The target is Protein TonB, from Enterobacteriaceae.

Target sequence: MMKISRAFLFAGCCLISACTSQMKGVAPEQLVSTPPVYPYYALANHLDGEVKIRFDVGANGKVEKMWILTSEPQHLFDDAVISAVAKWRFESNKPYKGMTKTIRFKLNNAG

Starting antibody, heavy and light variable domains: VH: QVQLVQSGGGVVQPGRSLKLSCLASGYTIDDQFINWVKQRPGRGLEWIGRIIQVLDYVHYNQDFKDRFTISRDKSKNTLYLQMNSLRPEDTAVYYCARKKDYVFDDWGQGTLVTVSS VL: DIQMTQSPSTLSASVGDRVTITCKASENIYSALSWYQQKPGKAPKLLIYGASNLVTGVPSRFSGSGSGTDFTLTISSLQPDDFATYYCGQDYNSLQTFGQGTKVEVK

Modelled complex:
Amino acid sequence: MMKISRAFLFAGCCLISACTSQMKGVAPEQLVSTPPVYPYYALANHLDGEVKIRFDVGANGKVEKMWILTSEPQHLFDDAVISAVAKWRFESNKPYKGMTKTIRFKLNNAG
Amino acid sequence: QVQLVQSGGGVVQPGRSLKLSCLASGYTIDDQFINWVKQRPGRGLEWIGRIIQVLDYVHYNQDFKDRFTISRDKSKNTLYLQMNSLRPEDTAVYYCARKKDYVFDDWGQGTLVTVSS
Amino acid sequence: DIQMTQSPSTLSASVGDRVTITCKASENIYSALSWYQQKPGKAPKLLIYGASNLVTGVPSRFSGSGSGTDFTLTISSLQPDDFATYYCGQDYNSLQTFGQGTKVEVK
Repeated sequence: MMKISRAFLFAGCCLISACTSQMKGVAPEQLVSTPPVYPYYALANHLDGEVKIRFDVGANGKVEKMWILTSEPQHLFDDAVISAVAKWRFESNKPYKGMTKTIRFKLNNAG
Repeated sequence: QVQLVQSGGGVVQPGRSLKLSCLASGYTIDDQFINWVKQRPGRGLEWIGRIIQVLDYVHYNQDFKDRFTISRDKSKNTLYLQMNSLRPEDTAVYYCARKKDYVFDDWGQGTLVTVSS
Repeated sequence: DIQMTQSPSTLSASVGDRVTITCKASENIYSALSWYQQKPGKAPKLLIYGASNLVTGVPSRFSGSGSGTDFTLTISSLQPDDFATYYCGQDYNSLQTFGQGTKVEVK
């Protein structure tokens, strides 16, 4: 992952090569990653897209709040993404704010 | 059978507030989009906004964003439309409606709001 | 926003008539269009989705056609139960918009 770092002194959990873990800043593991359901008209017309989100994971392991950061085409795939995120589950008792994810909608990469 | 049962309407004076309710019967609404739709007498349908409860995610029509708030009480499986600073043009029937598989397949019975002096 | 324009606004017809209602979108919505029926004092009822797919239980005299920006709802032989107002709505994106309605009334 990403590591990535973290872009700050602690630089995020997955981005640091050292294995010394710090309790502060450890992101919860995702346990259920329900994929979005393609909208029927987008599927029928081979429309591709991408939605970037930010979200907060609560202590109960569910997504509590989310934001659409970008959506291309605008508004088209939003409902599919939101419905999928509503079913996601993370480790309990590890609340974490500001996670990000990019969801790509692609039909038949080879055509 | 899934049903959306509405309540909370009435007659109010301009400038006042009113809170409409939409109770989901026969299913949990946590992962469903529930929408509010306005219909003025003799006029068409106008979308107000929608909520999906589990995420505290609400999306509004810009025409309503500053005076109307969509919220929920998860323990009661109920959605609300809070209408503030009411005007005579807010006189309408207000529907809650489920959007499933990208279509509105279930509508509440509607709640009449009358705003008059 | 995607504007939806219906015509005619009002249509007078007799039982047995073929009724045609049109809906035009201000931009391409592919096949993402639904038709609704509404009777006085009642909530709208979904008839057709995806421009042409009949909802289970809707009589076969109802049909929908079109794609892109131009769509048609047809009632092949009007029945007494069909006097109502009909709305189109676009399902292309989450900023929901509807046509202004077409009232089908007794001639």

Every structure here is predicted by computer, and every outcome is a label derived from interface scores on those predicted structures, so nothing has been measured; residues are numbered sequentially along each chain shown.

What happens when the starting design, the first "best design so far", takes two edits that each remove a tyrosine hydroxyl: heavy-chain Y102->F in CDR-H3 and light-chain Y92->F in CDR-L3?

Prediction: the variant ranks level with the best design so far, which stays as it is. Heavy-chain Y102 starts with a hydrogen bond to the backbone of target V37 and contacts with P39, Y40, Y41 and A80; F102 keeps only P39 and Y40. Light-chain F92 holds Y41 and L76, adds L47, and keeps its backbone hydrogen bond to Y41. Both rings remain aromatic, which may be why little changes.

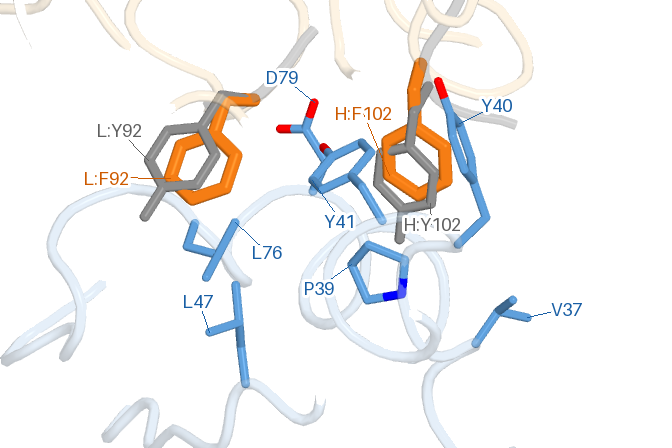
Close-up of heavy-chain Y102->F and light-chain Y92->F, with the old side chains gray, the new ones orange and target residues, including V37, P39, Y40 and Y41, blue. Dashes in these pictures mark polar contacts in a single prediction; the discussion ignores those that don't recur across predictions.

Light-chain G50 sits in CDR-L2 and has no side chain to offer. What does the edit G50->N do?

Prediction: no real change in rank, and the edit is not carried forward. G50 makes a backbone hydrogen bond to target Y40. N50 keeps that bond and adds side-chain contact with the same tyrosine. The extra contact seems to count for little, perhaps because the backbone bond was already in place.

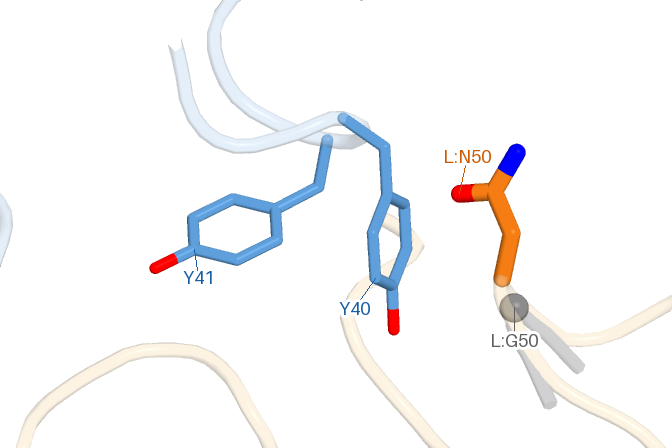
Close-up of light-chain G50->N beside target Y40 and Y41.

Can two loops be trimmed or neutralized at once, with heavy-chain V54->G in CDR-H2 and light-chain D91->N in CDR-L3?

Prediction: by the score this variant is neither superior nor inferior, so the best design so far stands. V54 rests against target A86, and G54 hardly reaches it. D91 gives a backbone hydrogen bond to Y41, which N91 loses. The heavy-chain Y102 bond to the V37 backbone also disappears, while light-chain S94 gains a backbone pairing with H75. Gains and losses may offset each other, but the paired edits can't be judged separately.

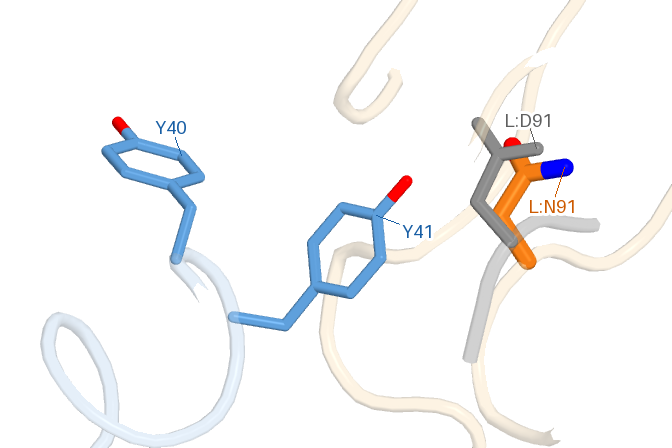
Close-up of light-chain D91->N beside target Y40 and Y41.

Heavy-chain D31, in CDR-H1, lies near target A86 and K87 with only slight contact. What if it becomes an aromatic residue, D31->Y?

Prediction: the edit is computed to be favorable, and the variant becomes the best design so far. Y31 lies against A86 and K87 and forms a hydrogen bond to R89. A likely reason is size: the larger aromatic side chain covers a surface that the short aspartate leaves mostly open.

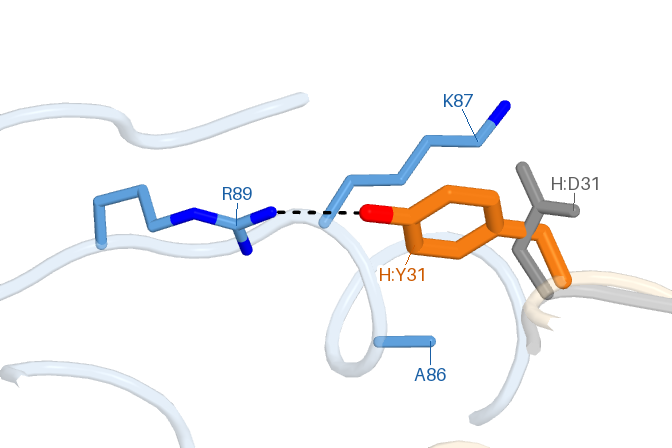
Close-up of heavy-chain D31->Y beside target A86, K87 and R89.

Two neighbors in CDR-L3 change together: light-chain N93->L and S94->K. How does the pair fare?

Prediction: it ranks lower, and the best design so far is kept. L93 still touches target H75, as N93 does, but K94 loses the backbone pairing that S94 makes with H75 and comes only loosely near D79. Light-chain Y92 loses its backbone bond to Y41, and heavy-chain D56 and Y57 lose contacts with E64 and I68. The lost backbone bonds may explain the drop, though the variant can't say which edit is responsible.

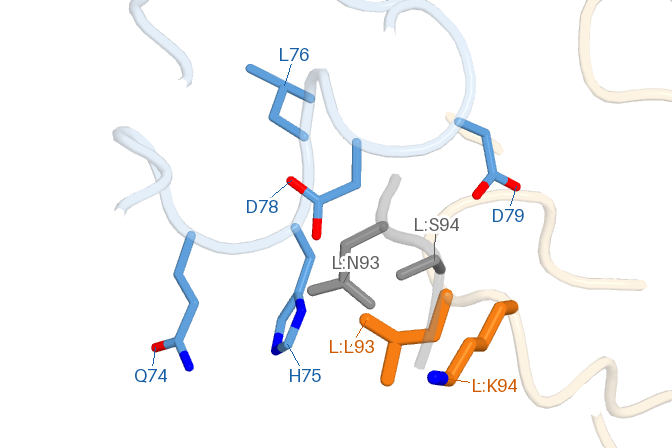
Close-up of light-chain N93->L and S94->K beside target residues including H75, L76 and D79.

Light-chain L95, also in CDR-L3, touches target H75. Does the branched isomer do as well, L95->I?

Prediction: about equally well, so nothing is carried forward. I95 touches H75 just as L95 does. The two side chains match in size and greasiness, which probably accounts for the tie.

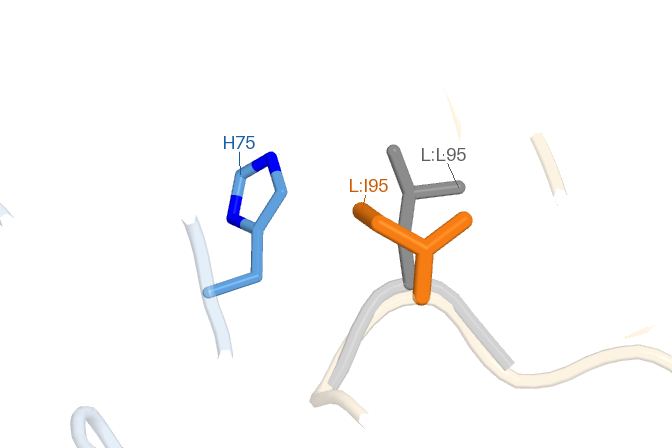
Close-up of light-chain L95->I beside target H75.

Heavy-chain Y31 now covers target A86 and K87 and bonds to R89. Could a polar, non-aromatic side chain serve there, Y31->Q?

Prediction: the edit is computed to be unfavorable, and Y31 stays. Q31 only grazes A86, K87 and R89, and the hydrogen bond is gone. Heavy-chain D56 and Y57 also lose contacts with E64, K65 and M66. Glutamine is polar but smaller and has no ring, so it likely covers this patch less well.

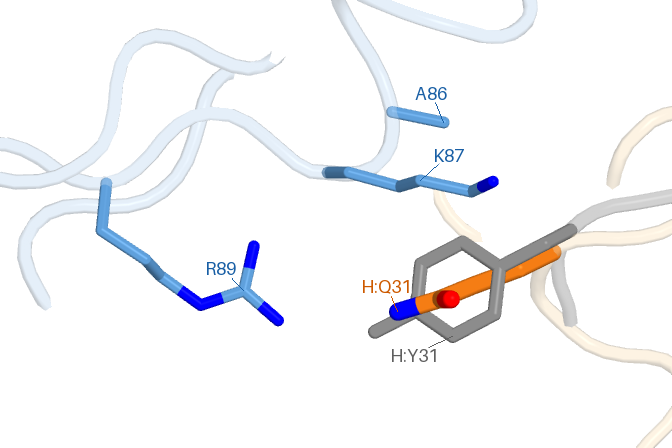
Close-up of heavy-chain Y31->Q beside target A86, K87 and R89.

In CDR-H2, heavy-chain R50 forms a salt bridge with target D79. What follows from R50->H?

Prediction: the variant holds the same rank, and the best design so far is unchanged. H50 has little contact with D79, but heavy-chain K99 forms a salt bridge with that aspartate instead. One positive charge may be standing in for another.

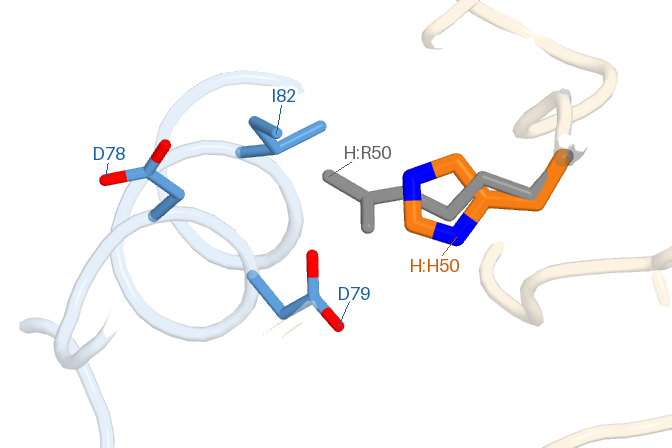
Close-up of heavy-chain R50->H beside target D78, D79 and I82.

Next come two edits in different heavy-chain loops: L55->V in CDR-H2 and Y102->F in CDR-H3. Where does this variant land?

Prediction: it ranks higher and becomes the best design so far. V55 keeps target V63, M66 and A86 and adds K65. F102 keeps P39 and Y40, gives up Y41 and gains A80. Heavy-chain D56 adds a backbone pairing with M66, while Y57 lets go of I68. Both new side chains are apolar, which may suit these mostly greasy contacts, but the credit can't be divided between them.

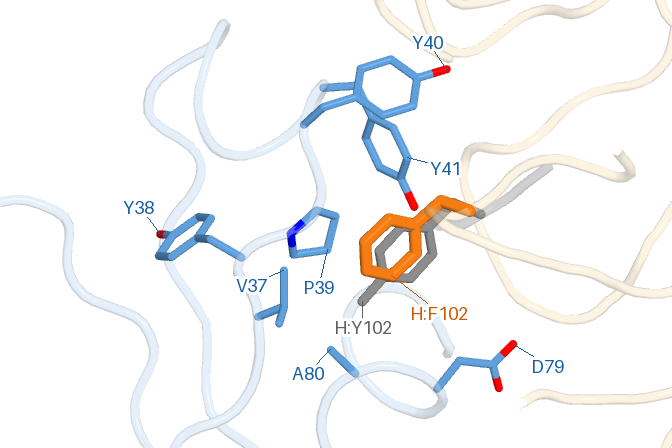
Close-up of heavy-chain Y102->F beside target residues including P39, Y40, Y41 and A80.

Light-chain Y30, in CDR-L1, rests on target N45 and L47. Is its hydroxyl needed, or will Y30->F do?

Prediction: the two rank alike, and Y30 remains. F30 touches the same two residues, and heavy-chain Y57 regains I68. The shared aromatic ring probably does most of the work here.

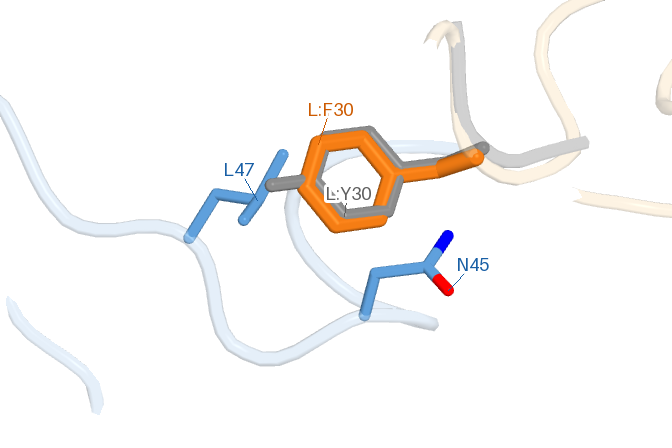
Close-up of light-chain Y30->F beside target N45 and L47.

Heavy-chain F33, in CDR-H1, lies against target D79 and I82. What does one added hydroxyl do, F33->Y?

Prediction: the variant is far inferior by the score, and F33 stays. The contacts don't explain this. Y33 keeps D79 and I82 and adds a hydrogen bond to the backbone of D79, while heavy-chain K99 gains a salt bridge with D79. The one listed loss is the D56 backbone pairing with M66. Perhaps the added polarity is poorly suited to this spot, but that is a tentative reading.

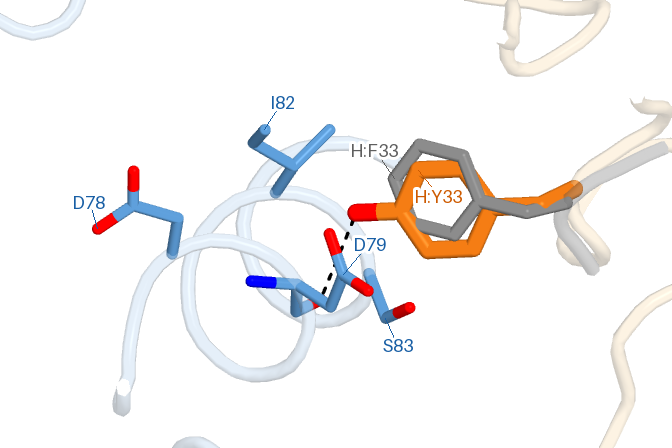
Close-up of heavy-chain F33->Y beside target D78, D79, I82 and S83.

Light-chain A32 is a small CDR-L1 residue touching target Y41. Would a large aromatic do more, A32->F?

Prediction: it does less; the variant ranks lower and A32 is retained. F32 still touches Y41, but light-chain G50, D91 and Y92 all lose their backbone hydrogen bonds to Y40 and Y41. The likely cause is bulk, with the large ring disturbing its neighbors.

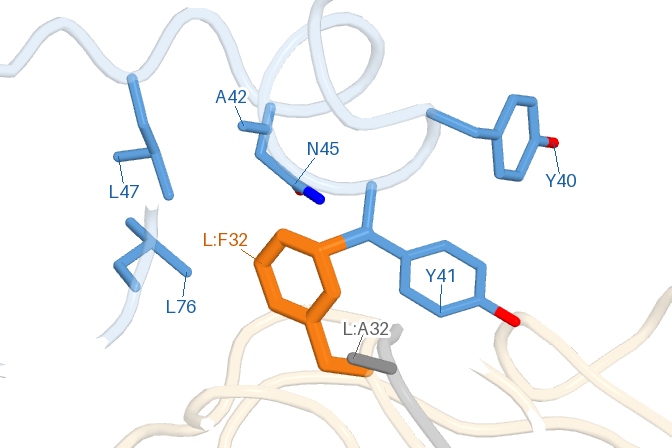
Close-up of light-chain A32->F beside target residues including Y40, Y41 and L47.

Light-chain D91 bonds to target Y41 through its backbone. What if its charge is replaced by a longer, neutral side chain, D91->Q?

Prediction: no meaningful shift in rank, and D91 stays. Q91 loses the bond to Y41, and heavy-chain F102 loses A80, while heavy-chain Y57 picks up I68. The negative charge appears dispensable, perhaps because the side chain was not making the bond.

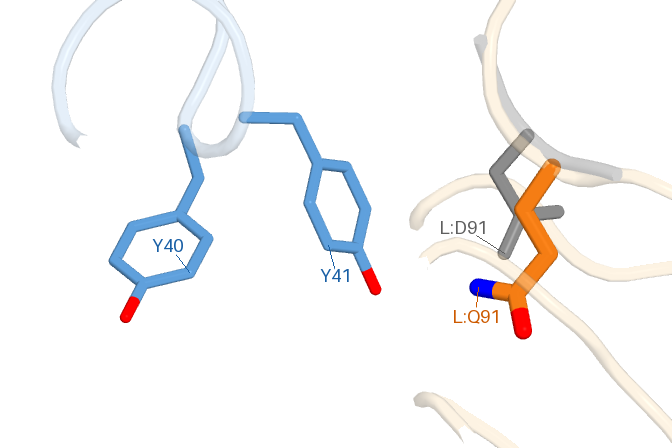
Close-up of light-chain D91->Q beside target Y40 and Y41.

Back at heavy-chain position 33, what if the aromatic ring gives way to a smaller aliphatic side chain, F33->L?

Prediction: this variant is superior by the score and becomes the best design so far. L33 keeps D79 but gives up I82. Elsewhere, heavy-chain K99 forms a salt bridge with D79, F102 reaches V37, and light-chain Y49 touches Y40. A smaller apolar side chain may let the neighboring loops settle closer.

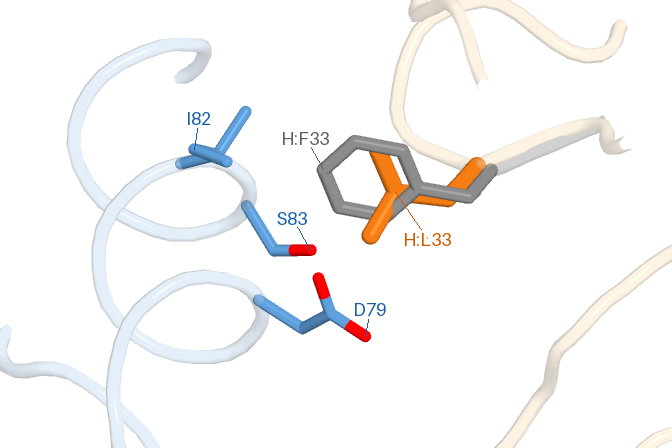
Close-up of heavy-chain F33->L beside target D79, I82 and S83.

Light-chain S31, in CDR-L1, comes near target Y41 and N45 without firm contact. Does S31->N improve on it?

Prediction: not measurably in rank, so S31 remains. N31 does touch Y41 and forms a hydrogen bond to N45. One more polar bond may add little here if it only replaces bonds to water.

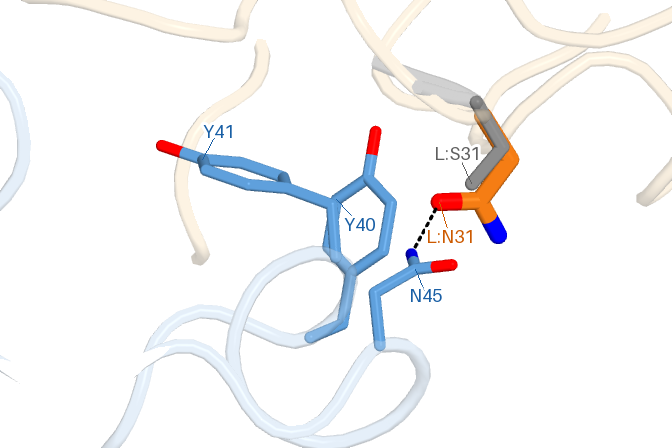
Close-up of light-chain S31->N beside target Y40, Y41 and N45.

How do two acidic edits in CDR-H2 behave together, heavy-chain D56->E and V58->E?

Prediction: the score is essentially unmoved, and neither edit is adopted. E56 keeps everything D56 has: backbone pairing with target E64 and M66, and contact and a salt bridge with K65. Position 58 has no steady target contact before or after. Heavy-chain R50 loses some contact with D79. Keeping the same charge at 56 probably preserves the main interaction.

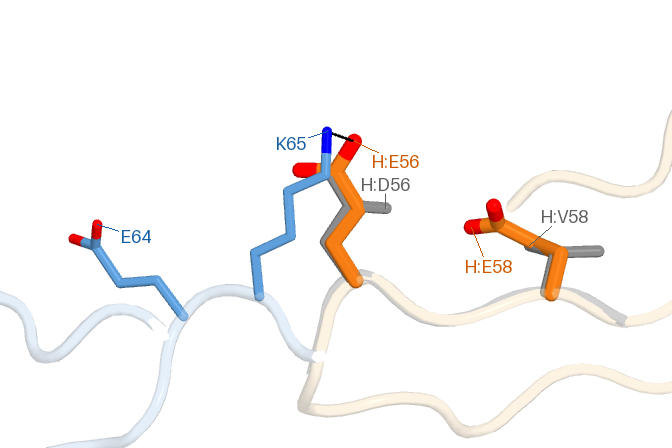
Close-up of heavy-chain D56->E and V58->E beside target E64 and K65.

Finally, does light-chain S31->N fare differently when heavy-chain K100->Y, in CDR-H3, joins it?

Prediction: the pair ranks level too, and the best design so far stands. N31 again bonds to target N45, while position 100 has no steady target contact as either lysine or tyrosine. An edit that touches nothing on the target has little obvious way to help.

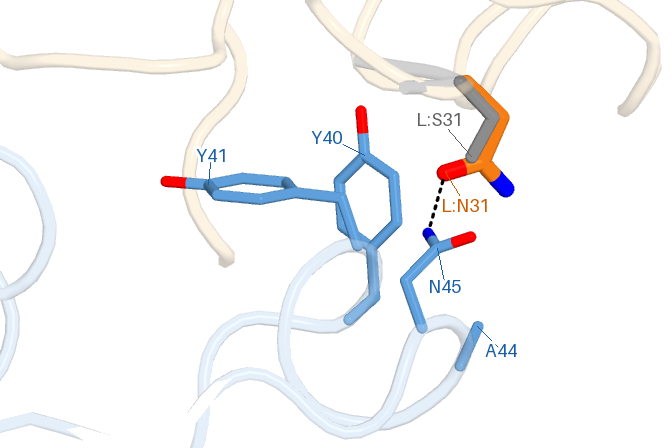
Close-up of light-chain S31->N beside target Y40, Y41, A44 and N45.

Which design leads overall? It is the one reached with F33->L, carrying heavy-chain Y31, L33, V55 and F102, and it is computed to be far more favorable than the start.

Final design: VH: QVQLVQSGGGVVQPGRSLKLSCLASGYTIDYQLINWVKQRPGRGLEWIGRIIQVVDYVHYNQDFKDRFTISRDKSKNTLYLQMNSLRPEDTAVYYCARKKDFVFDDWGQGTLVTVSS VL: DIQMTQSPSTLSASVGDRVTITCKASENIYSALSWYQQKPGKAPKLLIYGASNLVTGVPSRFSGSGSGTDFTLTISSLQPDDFATYYCGQDYNSLQTFGQGTKVEVK

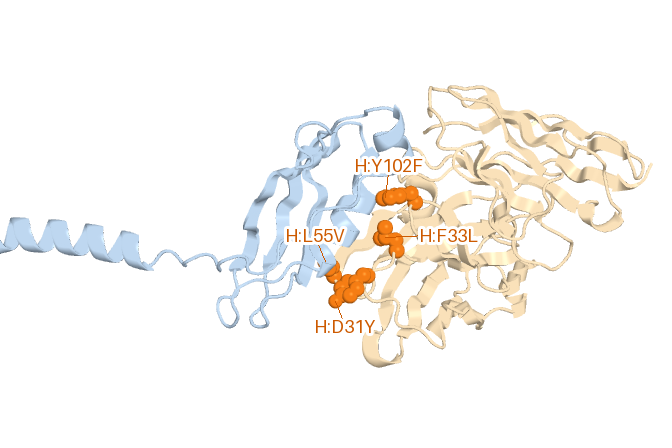
The whole final complex, with the target pale blue, the binder pale orange and the side chains that differ from the start shown as orange spheres.

What does this target want from a binder? The predictions favor a large aromatic at heavy-chain 31, over A86, K87 and R89, where tyrosine outranks both aspartate and glutamine. At heavy-chain 33, beside D79, they favor an apolar side chain: leucine over phenylalanine, with tyrosine far behind. Valine at 55 and phenylalanine at 102 suit the surface around M66, A86, P39 and Y40, though their gain came jointly.

Charge matters in two places. D79 suits a positive partner, which heavy-chain R50 or K99 can supply, and K65 suits an acid at heavy-chain 56. On the light chain, the predictions favor a small residue at 32 and an aromatic at 30, near N45 and L47. Positions 31, 50, 91 and 95 tolerate the edits tried, though one of those at 91 was tested only alongside another edit.

What to avoid is a hydroxyl at heavy-chain 33, bulk at light-chain 32, and the joint change of light-chain 93 and 94 to leucine and lysine, whose separate effects remain unknown. New contacts alone are a poor guide: several variants gain them without ranking higher.